The target is a cupin domain-containing protein with this sequence: MAQEYIKFNDTIIHQPDEFSESFASTSTNDSGRTQDGVAHNTFMFTVENFSFKATHMHPWESAQIMQMIVGQQRFKAHYFSPYYGAWRDDYFYVSQGSISAKTLELGAEDLTDLSFNMICINPL

The starting design is a minibinder of 89 residues: SKLSDEQWERLLDIARQLVERGEDPDQVNLVFKIVLLALEADRDMPREDKRRYARRLLEIIEEYLRDNPDVPQREEMEAMIRRLRRLIS

The two are predicted to dock like this:
């Protein structure tokens, strides 16, 4: 049976230890409050959000991920979507402030960790 | 498994952009560390290429410290400069 792997930009990256789905939903109210006192809800959309955490990476594996997610408007991910119940491709961006590393011990090549939130650009 | 020349150029461009945009010093420091660690780990890179990339990162860090003398990560960045100088030598 063939094994599926998470890919960024069609490249298999170091597989994460955590890849947890959540959702972001947005309602916009164009006018807030009108003179007649009626609230207007004109738009709502929901996107998939994933918390990505990978550990025990070689430094070049971390660098490979970073050059795909930092300063990019979007990247392609091949991933399992619990919402769709299937492996699929879609485009994501990373929330810039969400990128963190757990350990900064230099000289321990296998201990580079990264975590970040990746947000689908396309609504459900 | 290891990075192409194009990927190295992109990493260094990202580091420069983060510095120029005045990004959070923690994010700047993270990128500096990742580039340094990847340089040190790549045993197959030709020596002249390793020296060239190390010199470019060194210049970016030195410029950053000149423009940001009180950055909390100063000592850590100075340690990275010393490691880069060893790669260049």
């Amino acid at each position: 049976m063939a094994q599926e792997y998470i890919k960024f930009n069609d490249t298999i990256i170091h597989q994460p230890d955590e890849f947890s789905e959540s959702f972001a939903s947005t309602s916009t109210n164009d006018s807030g409050r009108t003179q007649d006192g009626v609230a207007h809800n004109t738009f709502m959309f929901t996107v998939e959000n994933f918390s990505f955490k990978a550990t025990h990476m070689h430094p070049w594996e971390s660098a490979q991920i970073m050059q795909m997610i930092v300063g990019q408007q979007r990247f392609k991910a091949h991933y399992f979507s619990p919402y769709y119940g299937a492996w699929r491709d879609d485009y994501f961006y990373v929330s810039q402030g969400s990128i963190s590393a757990k350990t900064l011990e230099l000289g321990a090549e296998d201990l580079t960790d990264l975590s970040f939130n990746m947000i689908c650009i396309n609504p459900l | 498994s290891k990075l192409s020349d194009e990927q190295w150029e992109r990493l260094l461009d990202i580091a420069r952009q983060l510095v120029e945009r005045g990004e959070d010093p923690d994010q700047v420091n993270l990128v500096f560390k990742i580039v340094l660690l990847a340089l040190e780990a790549d045993r197959d890179m030709p020596r002249e290429d390793k020296r060239r990339y190390a010199r470019r990162l060194l210049e970016i860090i030195e410029e950053y410290l000149r423009d940001n003398p009180d950055v909390p990560q100063r000592e850590e960045m100075e340690a990275m400069i010393r490691r880069l100088r060893r790669l260049i030598s």

The site centres on a helical stretch of the target that presents Pro59, Trp60, Ala63, Gln64, Met66 and Gln67, with Val70, Ile99, Leu104 and Leu106 in nearby loops. The binder meets this largely nonpolar surface with its N-terminal loop and first two helices. Every structure and outcome here comes from computational prediction, not measurement. Each mutant is made from the best design so far, called the template, and compared with it.

## Mutant 1: Q7T

What happens when Gln7, in the binder's first helix, becomes a shorter threonine?

Result: Q7T is predicted to be advantageous and enters the template. Gln7 only grazes the target's Gln64 and Gln67, whereas Thr7 rests against Gln67. A compact side chain may settle there more readily, outweighing the loss of a hydrogen bond from binder Gln27 to the backbone of target Ile99.

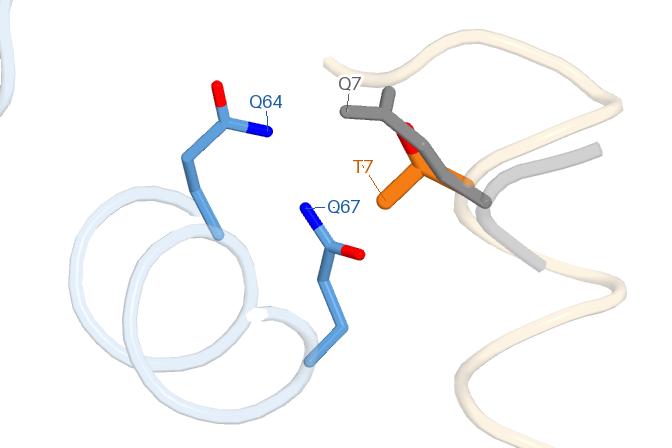
Q7T, with the old side chain in gray, the new one in orange, and target Gln64 and Gln67 in blue. Dashes in these pictures mark polar contacts in a single prediction; the text counts only contacts that most of the models share.

## Mutant 2: R83E

Can the charge of Arg83, in the binder's fourth helix, be reversed with glutamate?

Result: Predicted binding is sharply reduced. Arg83 forms a salt bridge with target Glu109, and with Glu83 the binder cannot be placed reliably. Losing the positive partner of that acidic residue is a plausible cause.

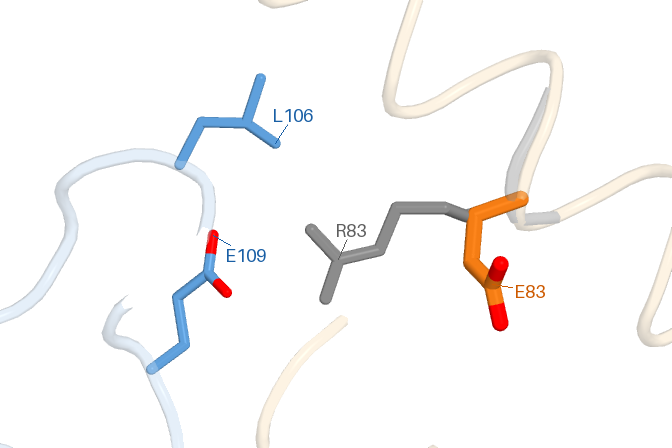
R83E overlaid on the template's pose, with target Leu106 and Glu109.

## Mutant 3: L3M

Is methionine a fair substitute for Leu3 in the binder's N-terminal loop?

Result: L3M is predicted to be very damaging. Leu3 lies against target Trp60 and Gln64, while the mutant has no dependable binding mode. Methionine is also nonpolar, which suggests that leucine's branched shape matters.

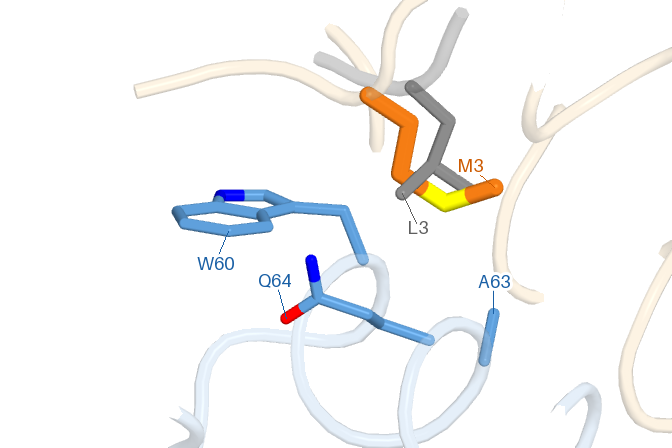
L3M beside target Trp60, Ala63 and Gln64.

## Mutant 4: L3P

What about proline, which restricts the backbone, at the same position?

Result: L3P underperforms badly in silico. Leucine's packing against target Trp60 and Gln64 gives way to an uncertain placement of the whole binder. Proline probably cannot reproduce leucine's shape either, and it may also bend the loop.

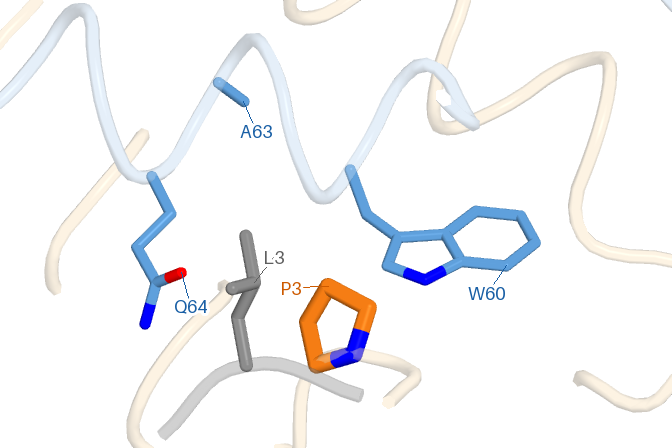
L3P with target Trp60, Ala63 and Gln64.

## Mutant 5: A41L

How does a larger nonpolar residue, leucine, fare in place of Ala41 in the binder's second helix?

Result: The modelled interface deteriorates greatly. Ala41 touches target Pro59 and Trp60, but Leu41 keeps only Pro59. The binder shifts, and its Lys33 stops packing against target Leu104. There seems to be too little room here for the added bulk.

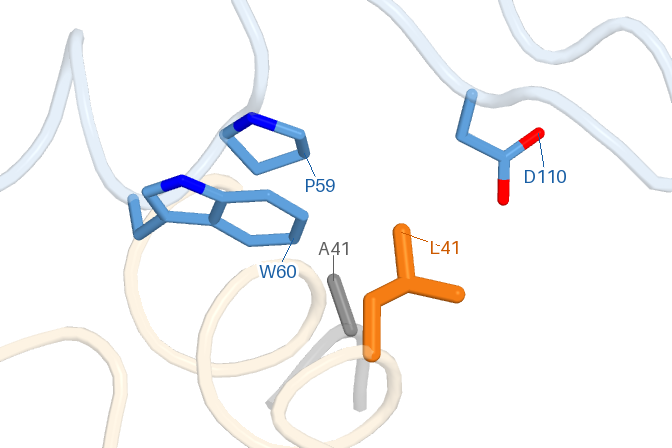
A41L near target Pro59, Trp60 and Asp110.

## Mutant 6: K2F

What does an aromatic phenylalanine do in place of the binder's loop residue Lys2?

Result: K2F is predicted to weaken binding considerably. Both side chains contact target Trp60, but the mutant sits differently and loses the packing between binder Lys33 and target Leu104. Lysine may suit this spot because its flexible chain can lie along the ring while its charge stays in water.

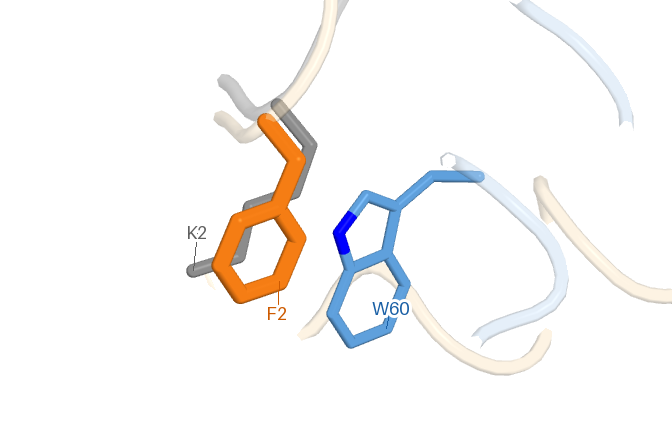
K2F next to target Trp60.

## Mutant 7: L37I

Does it matter if Leu37, in the binder's second helix, becomes its isomer isoleucine?

Result: Predicted binding is reduced. Ile37 keeps leucine's contact with target Pro59 and adds Glu109 and Leu111. Binder Lys33 gains packing and a salt bridge with target Glu109, while binder Ile34 trades target Ser62 for Leu111. These changes are mostly gains and do not explain the outcome.

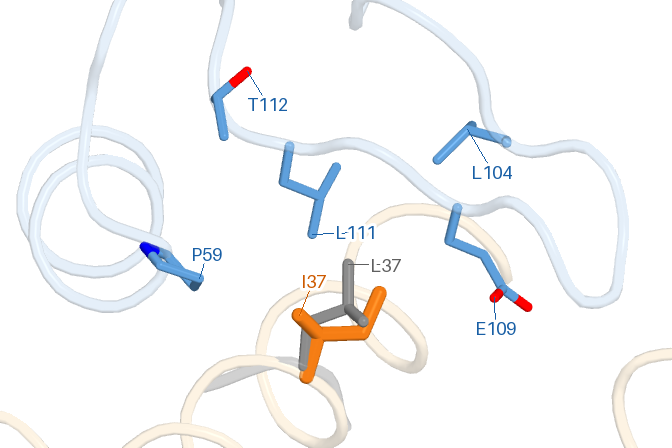
L37I among target Pro59, Leu104, Glu109 and Leu111.

## Mutant 8: L37K

Can the same position take a positively charged lysine?

Result: L37K is predicted to be highly damaging. Leu37 leans on target Pro59, whereas the mutant finds no convincing position on the target. A long, charged chain is probably a poor replacement for leucine's fit against that nonpolar ring.

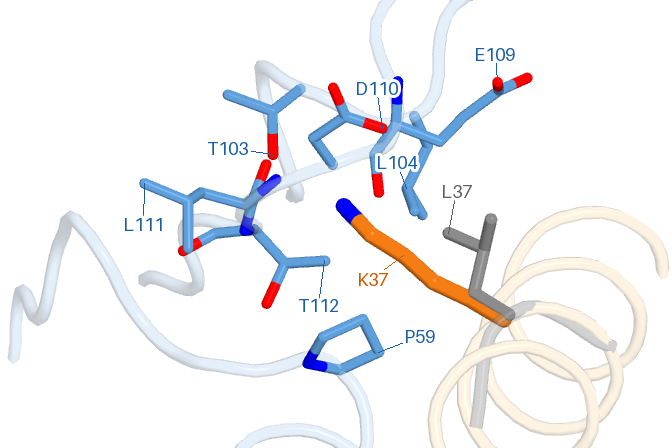
L37K overlaid on the template's pose, with target residues including Pro59, Glu109 and Leu111.

## Mutant 9: R10Y

Can tyrosine do the work of Arg10 in the binder's first helix?

Result: R10Y greatly underperforms in silico. Arg10 forms a hydrogen bond with target Gln67, and with Tyr10 the arrangement of the complex becomes uncertain. Tyrosine can form hydrogen bonds too, but its rigid ring may hold the hydroxyl out of position.

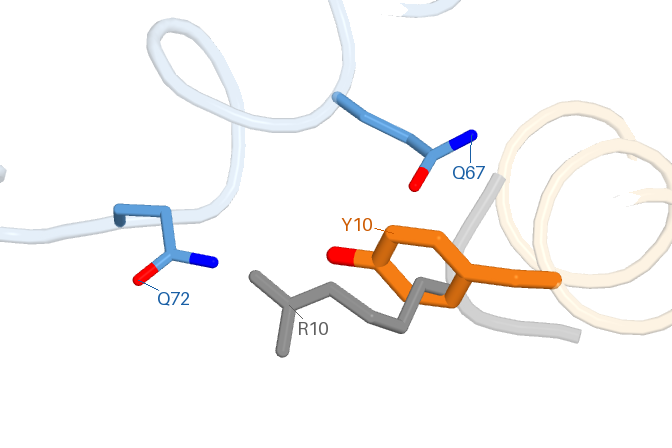
R10Y beside target Gln67 and Gln72.

## Mutant 10: K2L

What if binder Lys2 becomes leucine, nonpolar but without a ring?

Result: Predicted binding is much reduced. The template rests Lys2 against target Trp60, while K2L yields no reliable complex. Taken with K2F, this suggests that lysine's charge or flexibility is worth more here than extra hydrophobicity.

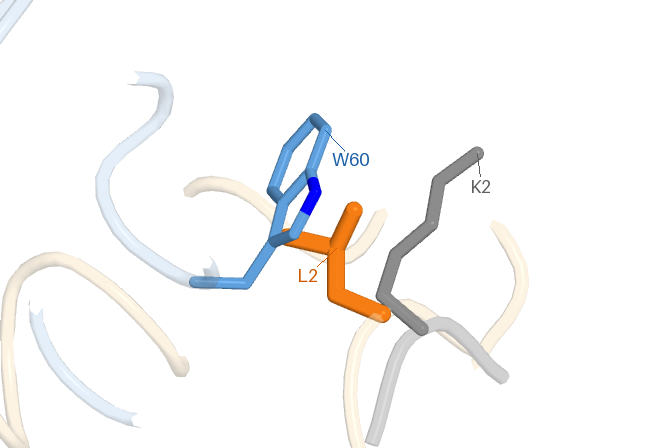
K2L overlaid on the template's pose, with target Trp60.

## Mutant 11: I34T

What follows when Ile34, in the binder's second helix, becomes the smaller, more polar threonine?

Result: The modelled interface improves, and I34T joins Q7T in the template. Thr34 keeps isoleucine's contacts with target Ala63 and Met66 and exchanges Ser62 for Ile99. Binder Leu37 meanwhile leaves target Pro59. A smaller side chain with the same branching may let the helix settle more comfortably.

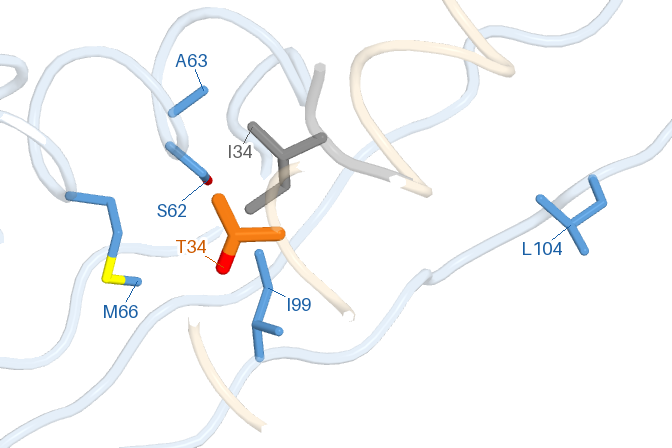
I34T among target Ser62, Ala63, Met66, Ile99 and Leu104.

## Mutant 12: R83H

How does this template respond when binder Arg83 becomes a shorter, mostly neutral histidine?

Result: R83H is predicted to weaken binding severely. Neither Arg83 in this template nor His83 holds a consistent target contact, yet the binder moves and its Arg10 loses packing against target Gln67. Direct contacts at position 83 offer no explanation, although both mutations tried there remove a positive charge.

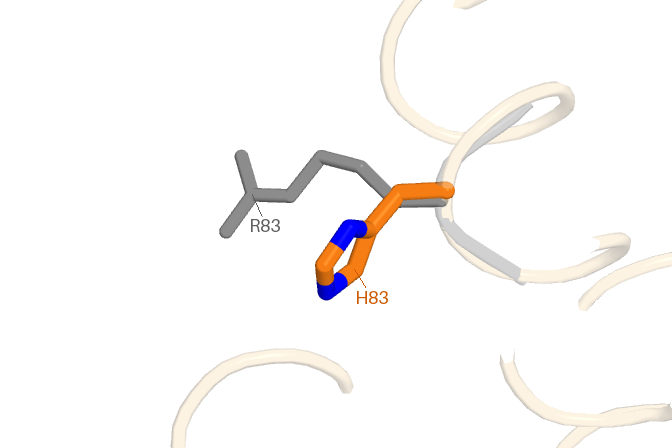
R83H with the template binder overlaid on the mutant's pose, and no target residue near enough to draw.

## Mutant 13: S1E

Does the binder's first residue, Ser1, accept a change to glutamate?

Result: The modelled interface deteriorates markedly. Ser1 forms a backbone hydrogen bond with target Trp60, while Glu1 makes no lasting contact. The binder is displaced, and its Arg10 no longer lies against target Gln67. A larger side chain may disturb how the terminal backbone sits.

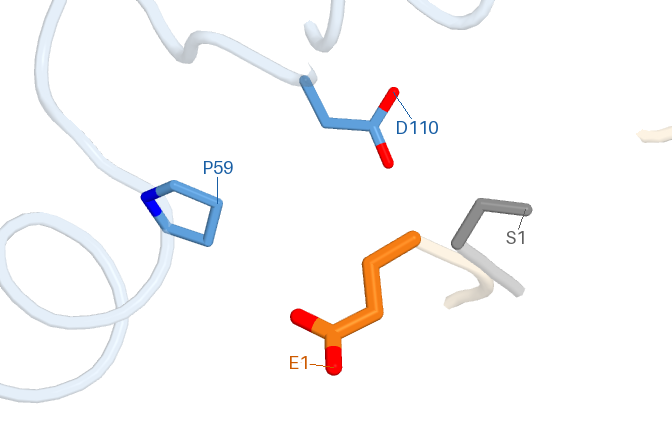
S1E with the template binder overlaid on the mutant's pose, near target Pro59 and Asp110.

## Mutant 14: L37A

What is the effect of trimming binder Leu37 to alanine?

Result: L37A is predicted to be very damaging. In the current template Leu37 contacts target Ile99, and the mutant cannot be placed with confidence. A lone methyl group probably leaves empty the space that leucine fills.

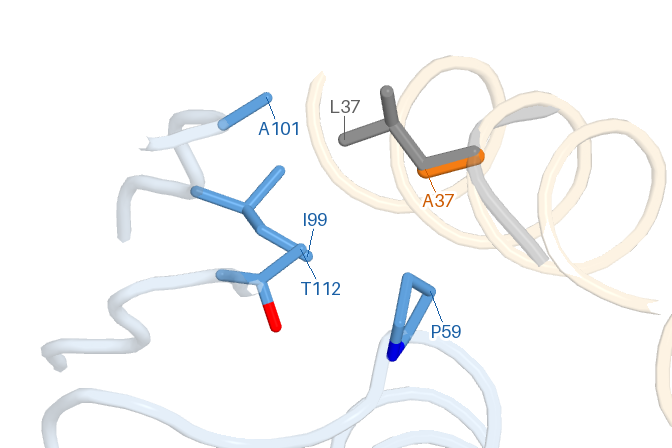
L37A overlaid on the template's pose, with target Pro59, Ile99, Ala101 and Thr112.

## Mutant 15: L37F

And if Leu37 is enlarged to phenylalanine?

Result: L37F also underperforms by a wide margin in silico. In place of leucine's contact with target Ile99, no trustworthy arrangement emerges. Since isoleucine, lysine and alanine fall short as well, the position appears to need leucine's particular size and shape.

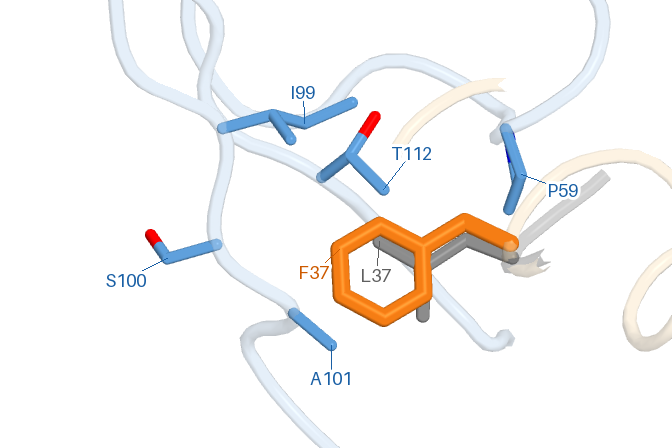
L37F overlaid on the template's pose, with target residues including Pro59, Ile99 and Ala101.

## Mutant 16: L3F

Does a phenylalanine ring suit the place of Leu3 in the binder's loop?

Result: Predicted binding is greatly reduced. Leu3 nestles against target Trp60 and Gln64, whereas Phe3 leaves the binding mode unresolved. As with methionine and proline, a mismatch in shape is the likely reason.

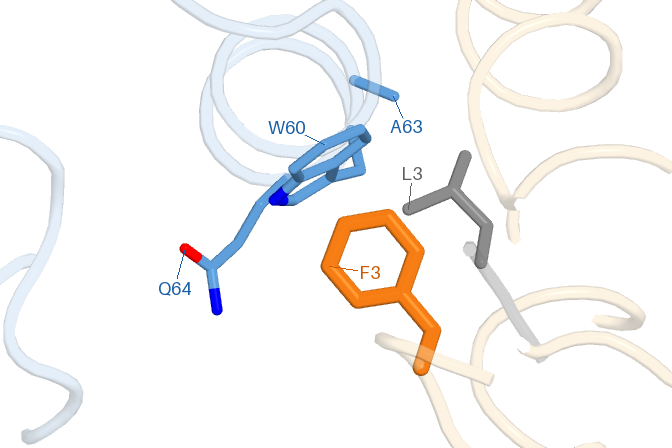
L3F beside target Trp60, Ala63 and Gln64.

## Mutant 17: I14E

What happens when glutamate replaces Ile14 in the binder's first helix?

Result: I14E is predicted to weaken binding drastically. Ile14 covers target Gln67, Val70 and Gly71, and the mutant has no well-defined position. Burying a carboxylate on this uncharged patch would probably cost it its surrounding water with little in return.

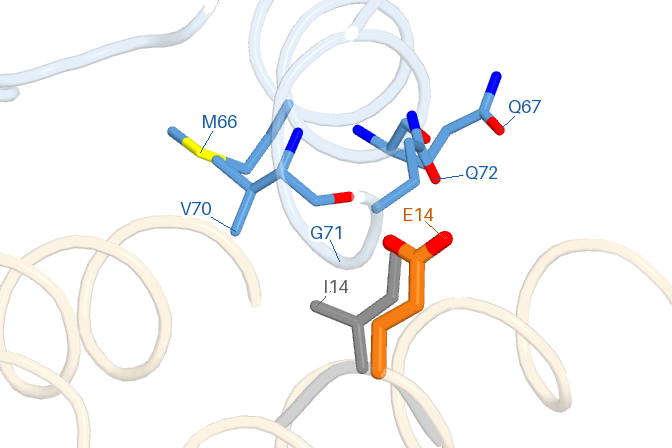
I14E overlaid on the template's pose, with target residues including Gln67, Val70 and Gly71.

## Mutant 18: S1W

How does a large aromatic tryptophan behave in place of binder Ser1?

Result: S1W is predicted to be severely damaging. The template has a backbone hydrogen bond from Ser1 to target Trp60, but the mutant gives no credible complex. Together with S1E, this hints that the terminus favors a small residue.

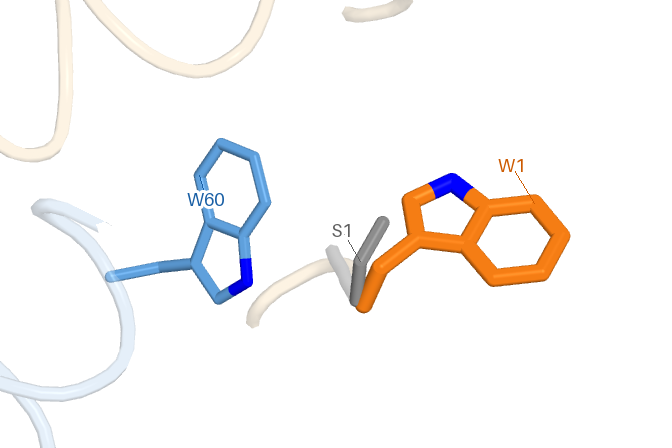
S1W overlaid on the template's pose, with target Trp60.

## Mutant 19: L30F

What comes of exchanging Leu30, in the binder's second helix, for phenylalanine?

Result: L30F outperforms the template in silico and is kept. Leu30 contacts target Met66, Gly97, Ser98 and Ile99. Phe30 retains Met66 and Ile99 and trades the other two for Ser100, Ala101 and Leu104. The broad ring seems to fill this mostly nonpolar region more fully.

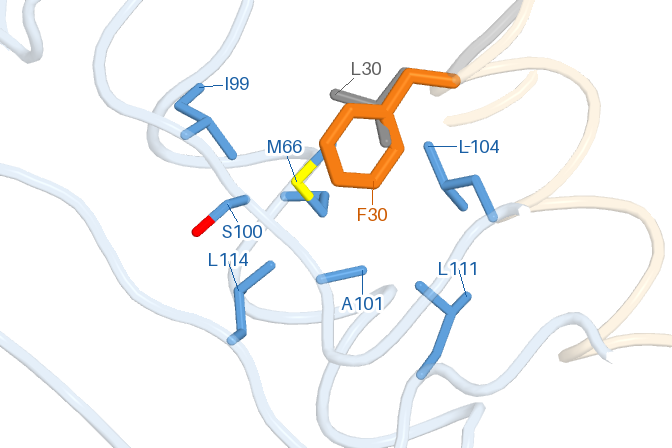
L30F with the template binder overlaid on the mutant's pose, among target residues including Met66, Ile99, Ser100, Ala101 and Leu104.

## What the target wants

The best design overall carries Q7T, I34T and L30F, and it far outperforms the starting design in silico, with a confidently predicted interface. Its sequence is: SKLSDETWERLLDIARQLVERGEDPDQVNFVFKTVLLALEADRDMPREDKRRYARRLLEIIEEYLRDNPDVPQREEMEAMIRRLRRLIS

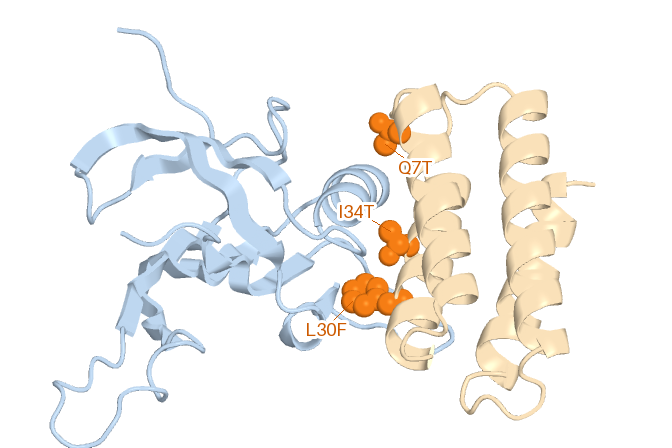
The whole final complex, with the target in pale blue, the binder in pale orange, and the side chains changed by Q7T, I34T and L30F as orange spheres.

The predictions favor a second helix whose side chains are closely matched in size to the target's surface. Binder position 30 takes an aromatic ring against target Met66, Ile99, Ala101 and Leu104, and position 34 a compact threonine against target Ala63, Met66 and Leu111. Position 37 prefers leucine, which ends up beside target Glu109 and Leu111, and position 41 a small alanine against target Pro59 and Trp60.

Along the first helix, binder Thr7 and the hydrogen-bonding Arg10 engage target Gln67, while the nonpolar Leu11, Ile14 and Leu18 cover target Ala63, Gln67 and Val70. In the loop, the predictions favor binder Lys2 and Leu3 against target Trp60, preceded by a small Ser1, although that residue has no steady contact in the final complex. Binder Lys33 and Arg83 both form salt bridges with target Glu109. Leu11, Leu18 and Lys33 are never mutated, so their roles rest on modelled contacts alone.

The predictions disfavor bulk at binder positions 1 and 41, nonpolar replacements for Lys2, a negative charge at 14, and the loss of arginine at 10 or 83. Even conservative substitutes for Leu3 and Leu37 reduce predicted binding, so on this target the fit of a side chain appears to matter more than its hydrophobicity or the contacts it adds.